# Fitting a nanobody to UPF0235 protein Dbac_0406

A leucine just beyond a helix near the target's C terminus touches four CDR2 side chains of the starting nanobody. The target is UPF0235 protein Dbac_0406 from Desulfovibrionales, possibly one domain of it. Every complex here is a computed model, and every binding outcome is a prediction rather than a measurement.

Target sequence: MCTDHPVFAGPAKNGGWRLGIWVQPGARKTEVAGLHGDFLKIRVQARAVDNKANSALTVFVSKILGIKASQVVIESGHASRQKNLLLDVEEEPDWKVFSEKALGKP

Starting nanobody: QVQLVESGGGLVRTGGSLRLSCAASGSGFRIYLTKWYRQAPGLQREWIATIISSNYAHYASSVEGRFTGSRENEETVYLYLNNLEPEDTAVYYCEVRFDDDDDDYWGQGTQVTVSS

Co-folded model of the target and the binder:
């Protein structure tokens, strides 16, 4: 495949970038755990898909991207495992760095 | 009880190629993510790759460009080792994570020996 960005990421209509996330709650730690279709699967350390799980997700994603948590907004799916995140960024994220932090050396 | 078996190792000369496989049985679960490690005699186990699919993977710099992972199906993942060097000699291990399982599973390893 000859795309510049991962299958789960794309430019947002009004600027910024969006991420498709599949959330799995109840994990022992928050971490990337593969793909669910075209969505990035993230296990979260929270008992259910609620405000705590949403906060854990946005903090985790912001840390991987090196941006503020306030720059990661859940656009849809607040009570769903399938979520779309909006990244409030001026430039395309460095997907190589993203992959290194998400998939690299443990 | 899940059985995870690495295979495909062997003896090859420098510049040769091998295909390692990591196969699960007895689970009914799907592999979502595979990590590959290797351990040479007297050295610490080294992470070398994390494979979700052939288009979404990350490799250690020591093997990037030479090793390529792919998913054969939901229960079997391959690691293609190309342009092998004597420094690639090691026991290779896969670690898998299944769908809806919070545990990691390891195999017993497969030996790769590269002669000069």

Numbering is sequential along each chain, not by an antibody scheme. Residues belong to the binder unless marked as the target's. Each step modifies the parent, the best design so far.

## Step 1

In CDR1, Y32 rests against target K41, which also forms a salt bridge with D99 in CDR3. A57 in CDR2 has no steady contact. What do Y32S, A57Y and D99S do together?

Prediction: Binding is improved, and this design becomes the parent. S99 hydrogen-bonds through its backbone to target K41, while S32 and Y57 only graze the target. Smaller side chains may let the loops settle closer, though no substitution is tested alone.

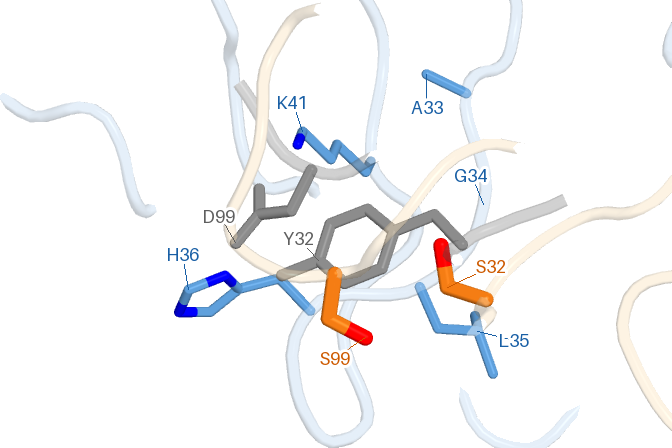
Y32S and D99S near target A33 to H36 and K41, with old side chains gray, new ones orange and target residues blue. Only one of the repeated predictions is pictured each time, with dashes for its possible hydrogen bonds; only those that persist from model to model count as bonds in the text.

## Step 2

L33 lies on target A33 and G34. D102 touches target Q24 and makes a backbone hydrogen bond to target R43, the salt-bridge partner of D104. How do L33R, D102H and D104W fare?

Prediction: The variant ranks far lower, with no reliable pose. Arginine probably suits that small nonpolar patch poorly, and two acids near target R43 are gone.

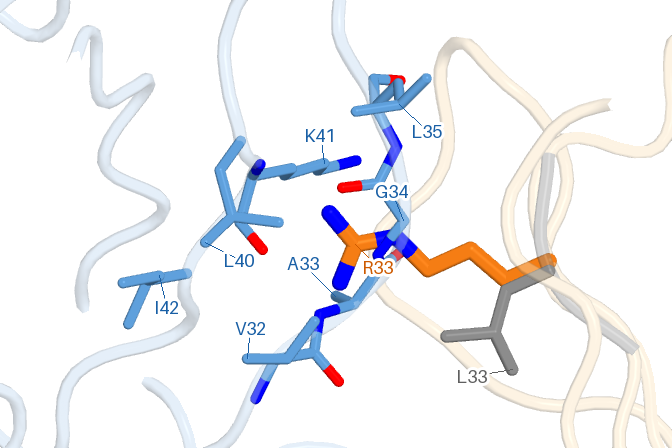
L33R, laid onto the parent's pose, near target A33, G34 and K41.

## Step 3

D100 skims target H36, while L33, D102 and D104 have the contacts just described. What follows from L33Y, D100T, D102L and D104S?

Prediction: Binding is greatly reduced, and the model cannot place the binder confidently. A ring at 33 and the lost charge at 104 are both plausible causes.

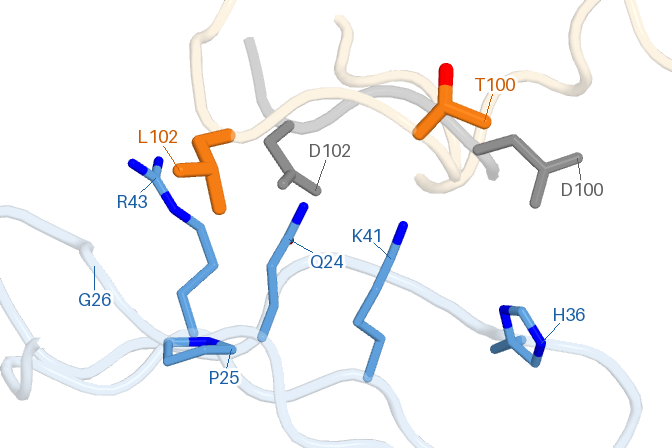
D102L and D100T near target Q24, H36, K41 and R43.

## Step 4

H58 in CDR2 leans on target E100, L103 and G104, and D100 grazes target H36. How do H58K and D100M compare?

Prediction: This pair is far inferior by the score. No dependable pose emerges, so contacts cannot explain why.

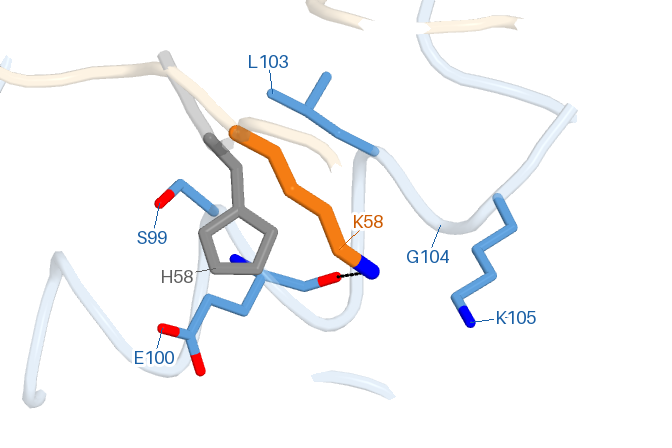
H58K beside target E100, L103 and G104.

## Step 5

Y56 sits against target F8, F98, S99 and L103. R97 pairs with target E31 and bonds to the target V32 backbone, but lies near the like-charged target R43. What if Y56F and R97T join H58K and D100M?

Prediction: The combination boosts binding greatly and becomes the parent. F56 additionally reaches target L40, K58 hydrogen-bonds to the target E100 backbone, and M100 packs against target H36. T97 makes only light contact, and K35 now pairs with target E31.

Compared with step 4, Y56F, R97T or both make the difference. Dropping a hydroxyl likely suits the hydrophobic patch, and removing arginine may relieve repulsion.

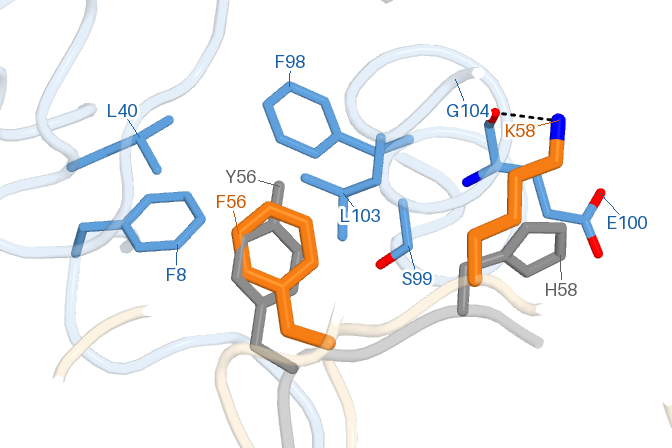
Y56F and H58K among target F8, L40, F98, E100 and L103.

## Step 6

L33 covers target A33 and G34, and T50 touches target L103. K35 pairs with target E31, and D104 with target R43. What is the effect of L33I, K35E, T50K and D104G?

Prediction: The design ranks much lower. E35 and G104 have no steady contacts, and I33 keeps only target G34. Losing two salt bridges while placing lysine against a leucine probably contributes.

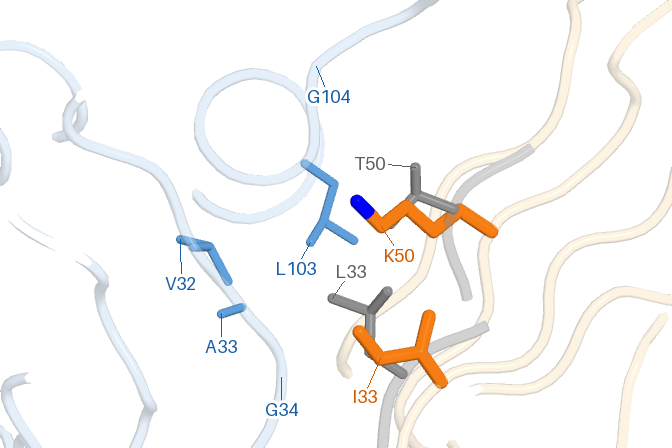
L33I and T50K near target A33, G34 and L103.

## Step 7

K35 contacts target E31 and P106, and I52 spans target G34, L35 and L103. D102 now forms a salt bridge with target R81, while D103 brushes target R43. Where do K35R, I52L, D102P and D103S rank?

Prediction: They rank lower than the parent. R35 keeps its salt bridge but approaches the positive target R43. L52 misses target L103, P102 cannot pair with target R81, and S103 has no steady contact. Several modest losses may add up.

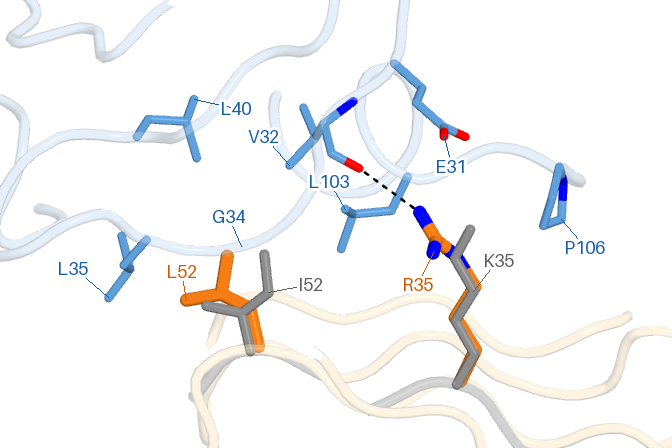
I52L and K35R near target E31, G34, L35 and L103.

## Step 8

L33 rests on target A33 and G34, and N55 in CDR2 just reaches target S99. What comes of L33F and N55H?

Prediction: Binding is sharply reduced. Both new residues keep the old partners, but S99 loses a hydrogen bond to target L35, and D102 one to target Q24. A rigid ring on this flat strand may displace neighboring loops, although N55H could share responsibility.

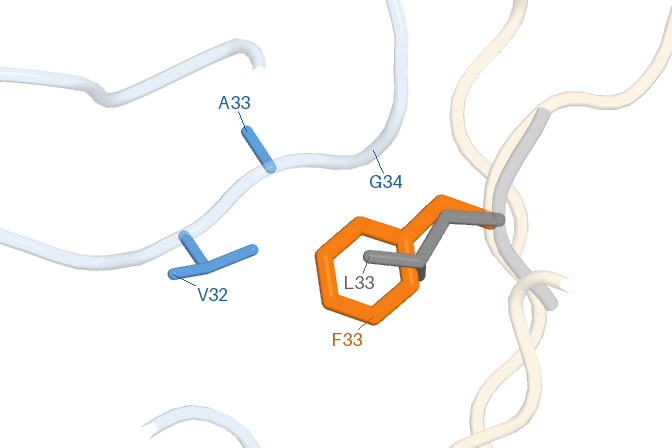
L33F against target V32, A33 and G34.

## Step 9

K35 pairs with target E31, and T50 touches target L103. K58 bonds to the backbone of target E100, and S99 to those of target L35 and G37. How does the binder respond to K35L, T50L, K58M and S99V?

Prediction: It is far inferior by the score and lacks a trustworthy pose. These nonpolar side chains cannot supply the former salt bridge or hydrogen bonds, which likely matters.

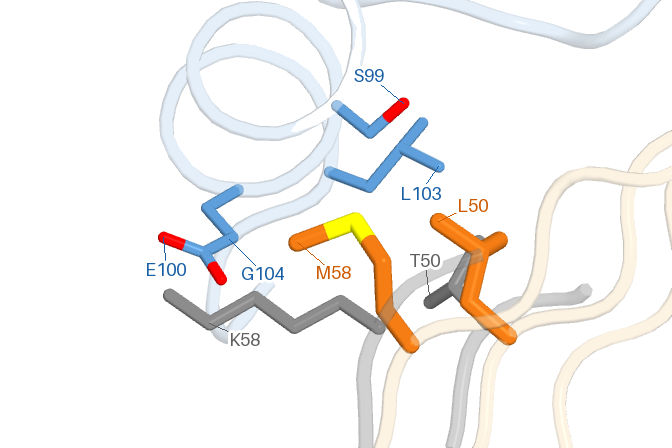
K58M and T50L, laid onto the parent's pose, near target E100 and L103.

## Step 10

S32 now bonds to the target L35 backbone. I52 and K58 both touch target L103, and K58 also holds target E100. What do S32N, I52L and K58R bring?

Prediction: They diminish binding greatly. N32 and R58 preserve their hydrogen bonds, but L52 again misses target L103, and F98 and S99 lose bonds to target L35, H36 and K41. Even conservative substitutions appear able to unsettle CDR3.

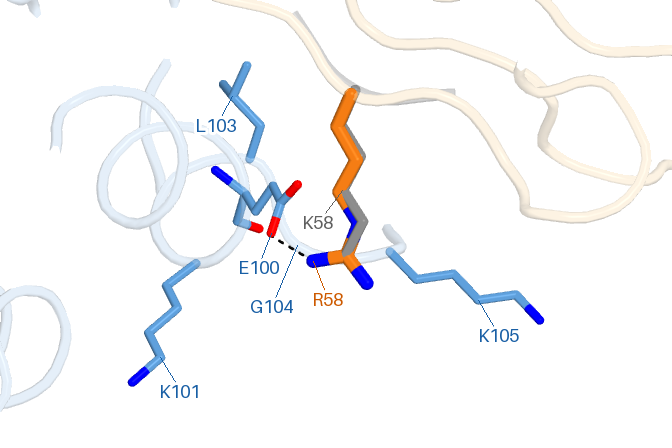
K58R beside target E100, L103 and G104.

## Step 11

F98 makes a backbone hydrogen bond to target K41, and D102 engages target Q24, R43 and R81. What happens with F98L and D102P?

Prediction: Binding is reduced. L98 keeps its bond, but P102 retains only target R43, and S99 loses two hydrogen bonds. Proline removes a charge and restricts the backbone, which may shift the loop.

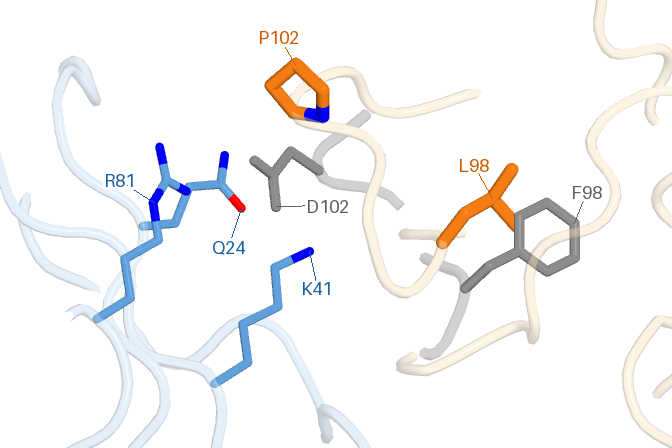
D102P and F98L near target Q24, K41 and R81.

## Step 12

I52 reaches target L103, and T97 skims target A33, K41 and R43. S99 bonds to target L35, H36 and G37, and D102 pairs with target R81. How do I52L, T97S, S99A and D102E perform?

Prediction: The variant ranks far lower. S97 stays in light contact, and E102 keeps the salt bridge but loses the bond to target R43. A99 holds only target H36, and L52 once more misses target L103. Serine's hydroxyl and isoleucine's shape may both matter.

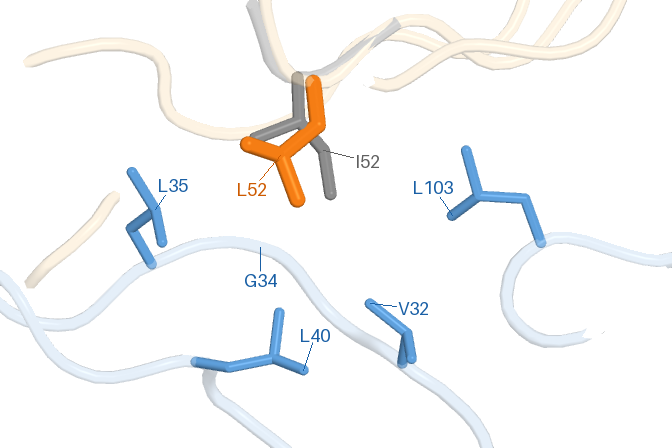
I52L near target G34, L35 and L103.

## Step 13

L33 lies over target A33 and G34, and D101 makes a backbone hydrogen bond to target K41. What is the result of L33M and D101R?

Prediction: This design is superior by the score and becomes the parent. Both positions keep their partners, while K35 loses its salt bridge and S99 its bond to target L35, so the contacts do not explain the gain. Flexible, nonpolar methionine may fit the strand better, but D101R could equally be responsible.

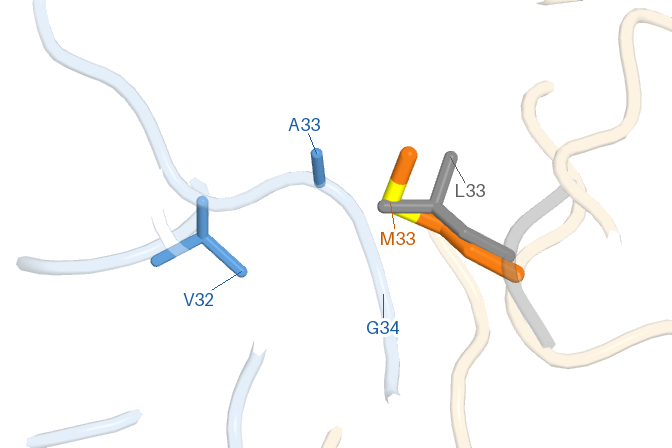
L33M against target V32, A33 and G34.

## Step 14

F56 nestles among target F8, L40, F98, S99, A102 and L103. The binder's F98 bonds to target K41, while D102 and D104 pair with target R81 and R43. What do F56G, F98L, D102H and D104T yield?

Prediction: Binding is much reduced, with no convincing pose. Glycine presumably leaves the hydrophobic patch empty, and both acids are removed as well.

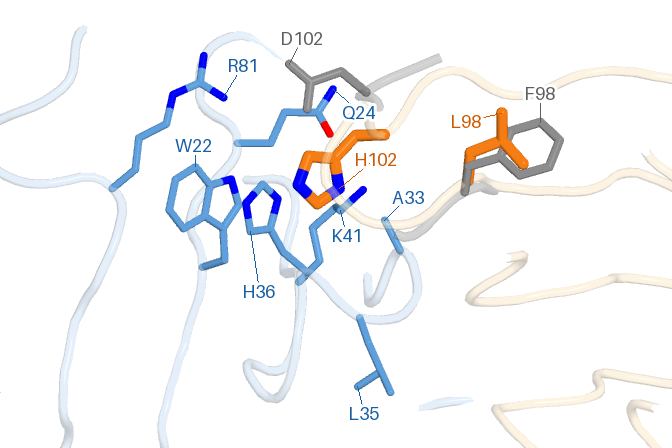
D102H and F98L, laid onto the parent's pose, near target Q24, K41 and R81.

## Step 15

S32 bonds to the target L35 backbone, and Y57 grazes target S99 and L103. How do S32R and Y57G rank?

Prediction: They rank far below the parent, and the binder's placement is uncertain. Arginine may be too large beside the strand, or glycine may loosen CDR2.

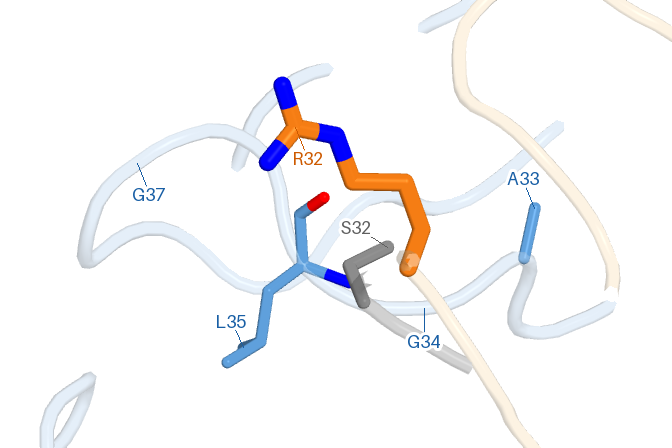
S32R near target A33, G34, L35 and G37.

## Step 16

F98 bonds to target K41, S99 to target H36 and G37, and D102 contacts target Q24, R43 and R81. What changes with F98W, S99D and D102G?

Prediction: The trio diminishes binding markedly. W98 keeps its bond, but D99 loses target H36 and G102 holds only target R43. The missing salt bridge and a more flexible loop are possible causes.

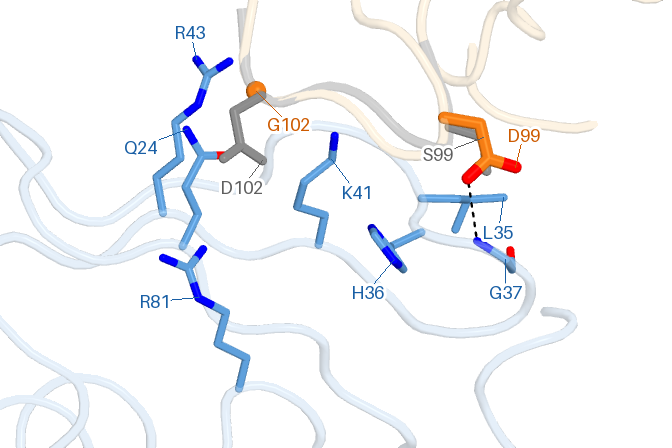
S99D and D102G near target H36, G37, R43 and R81.

## Step 17

M33 covers target A33 and G34, and T97 lightly touches target A33, K41 and R43. What should be expected of M33F and T97D?

Prediction: The design is far inferior by the score, even though D97 gains salt bridges with target K41 and R43. F33 keeps the same partners, so the contacts do not explain the drop. The ring is suspect, as in step 8, and partly burying an acid may also cost.

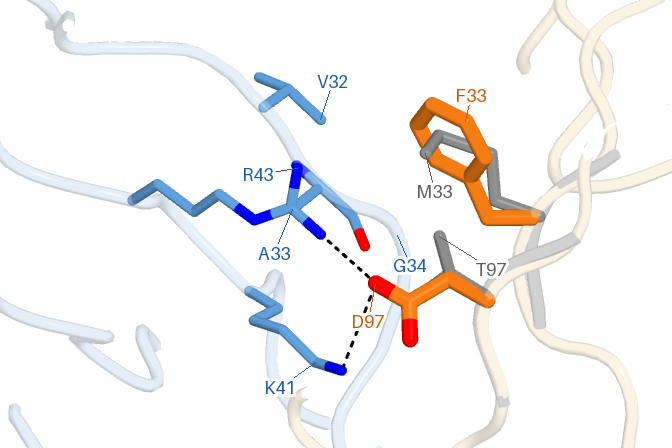
M33F and T97D near target A33, G34, K41 and R43.

## Step 18

I52 packs against target G34, L35 and L103. K58 bonds to target E100, S99 to target H36 and G37, and D104 pairs with target R43. Where do I52S, K58M, S99Y and D104W lead?

Prediction: Binding is heavily reduced, and no pose is credible. Four contact positions change in size or chemistry at once, so the cause cannot be singled out.

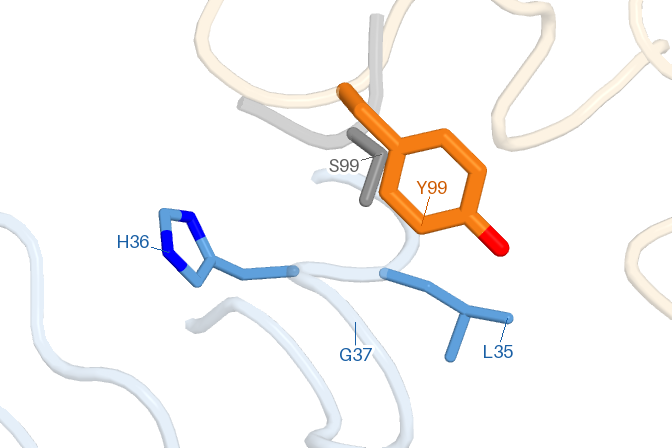
S99Y beside target L35, H36 and G37.

## Step 19

F56 fills the patch around target F8 and L40, K58 bonds to target E100, and M100 rests on target H36. What is the outcome of F56Y, K58V and M100D?

Prediction: The variant ranks much lower. D100 gains a hydrogen bond to target H36, but Y56 loses target L40 and A102, and V58 cannot make lysine's hydrogen bond. This is consistent with the patch preferring a ring without a hydroxyl.

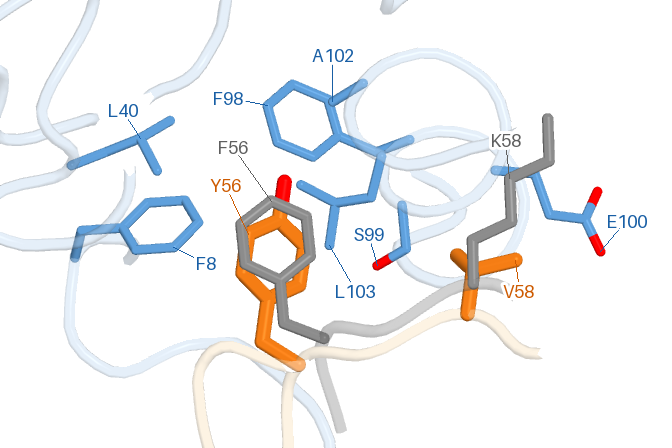
F56Y and K58V among target F8, L40, F98, E100 and L103.

## The resulting design

The best design comes from step 13 and carries Y32S, L33M, Y56F, A57Y, H58K, R97T, D99S, D100M and D101R. It ranks far higher than the start, with a confidently modeled interface.

Final nanobody: QVQLVESGGGLVRTGGSLRLSCAASGSGFRISMTKWYRQAPGLQREWIATIISSNFYKYASSVEGRFTGSRENEETVYLYLNNLEPEDTAVYYCEVTFSMRDDDYWGQGTQVTVSS

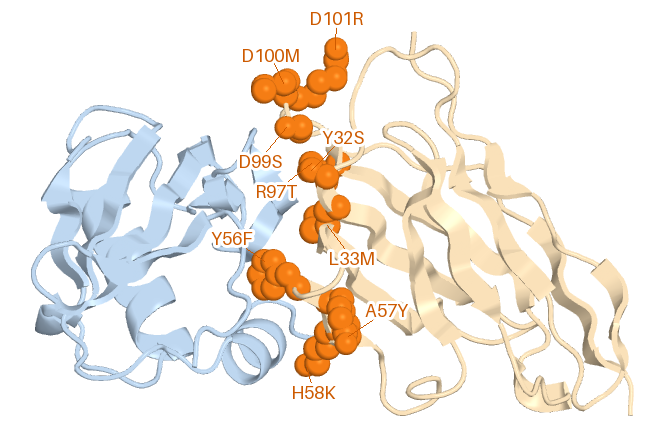
The final complex, with the target pale blue, the binder pale orange and side chains that differ from the start as orange spheres.

## What this target wants

Because substitutions come in groups, preferences at single positions are inferences. In CDR2, the predictions favor phenylalanine at 56 against target F8, L40, F98 and L103, isoleucine at 52 bridging target L35 and L103, and lysine at 58 bonding to the target E100 backbone. T50 adds packing on target L103, and framework W47 covers target K105 and P106.

Along target A33 to G37, they favor small hydrogen-bonding serines at 32 and 99, with flexible, nonpolar methionines at 33 and 100. Positions 98 and 101 hold target K41 through their backbones. Aspartates at 102 and 104 complement target R81 and R43, with neutral threonine at 97.

The predictions disfavor designs with a ring or a charge at 33, leucine at 52, larger residues at 32 or 99, or either of those aspartates replaced. Added salt bridges alone do not guarantee better predicted binding.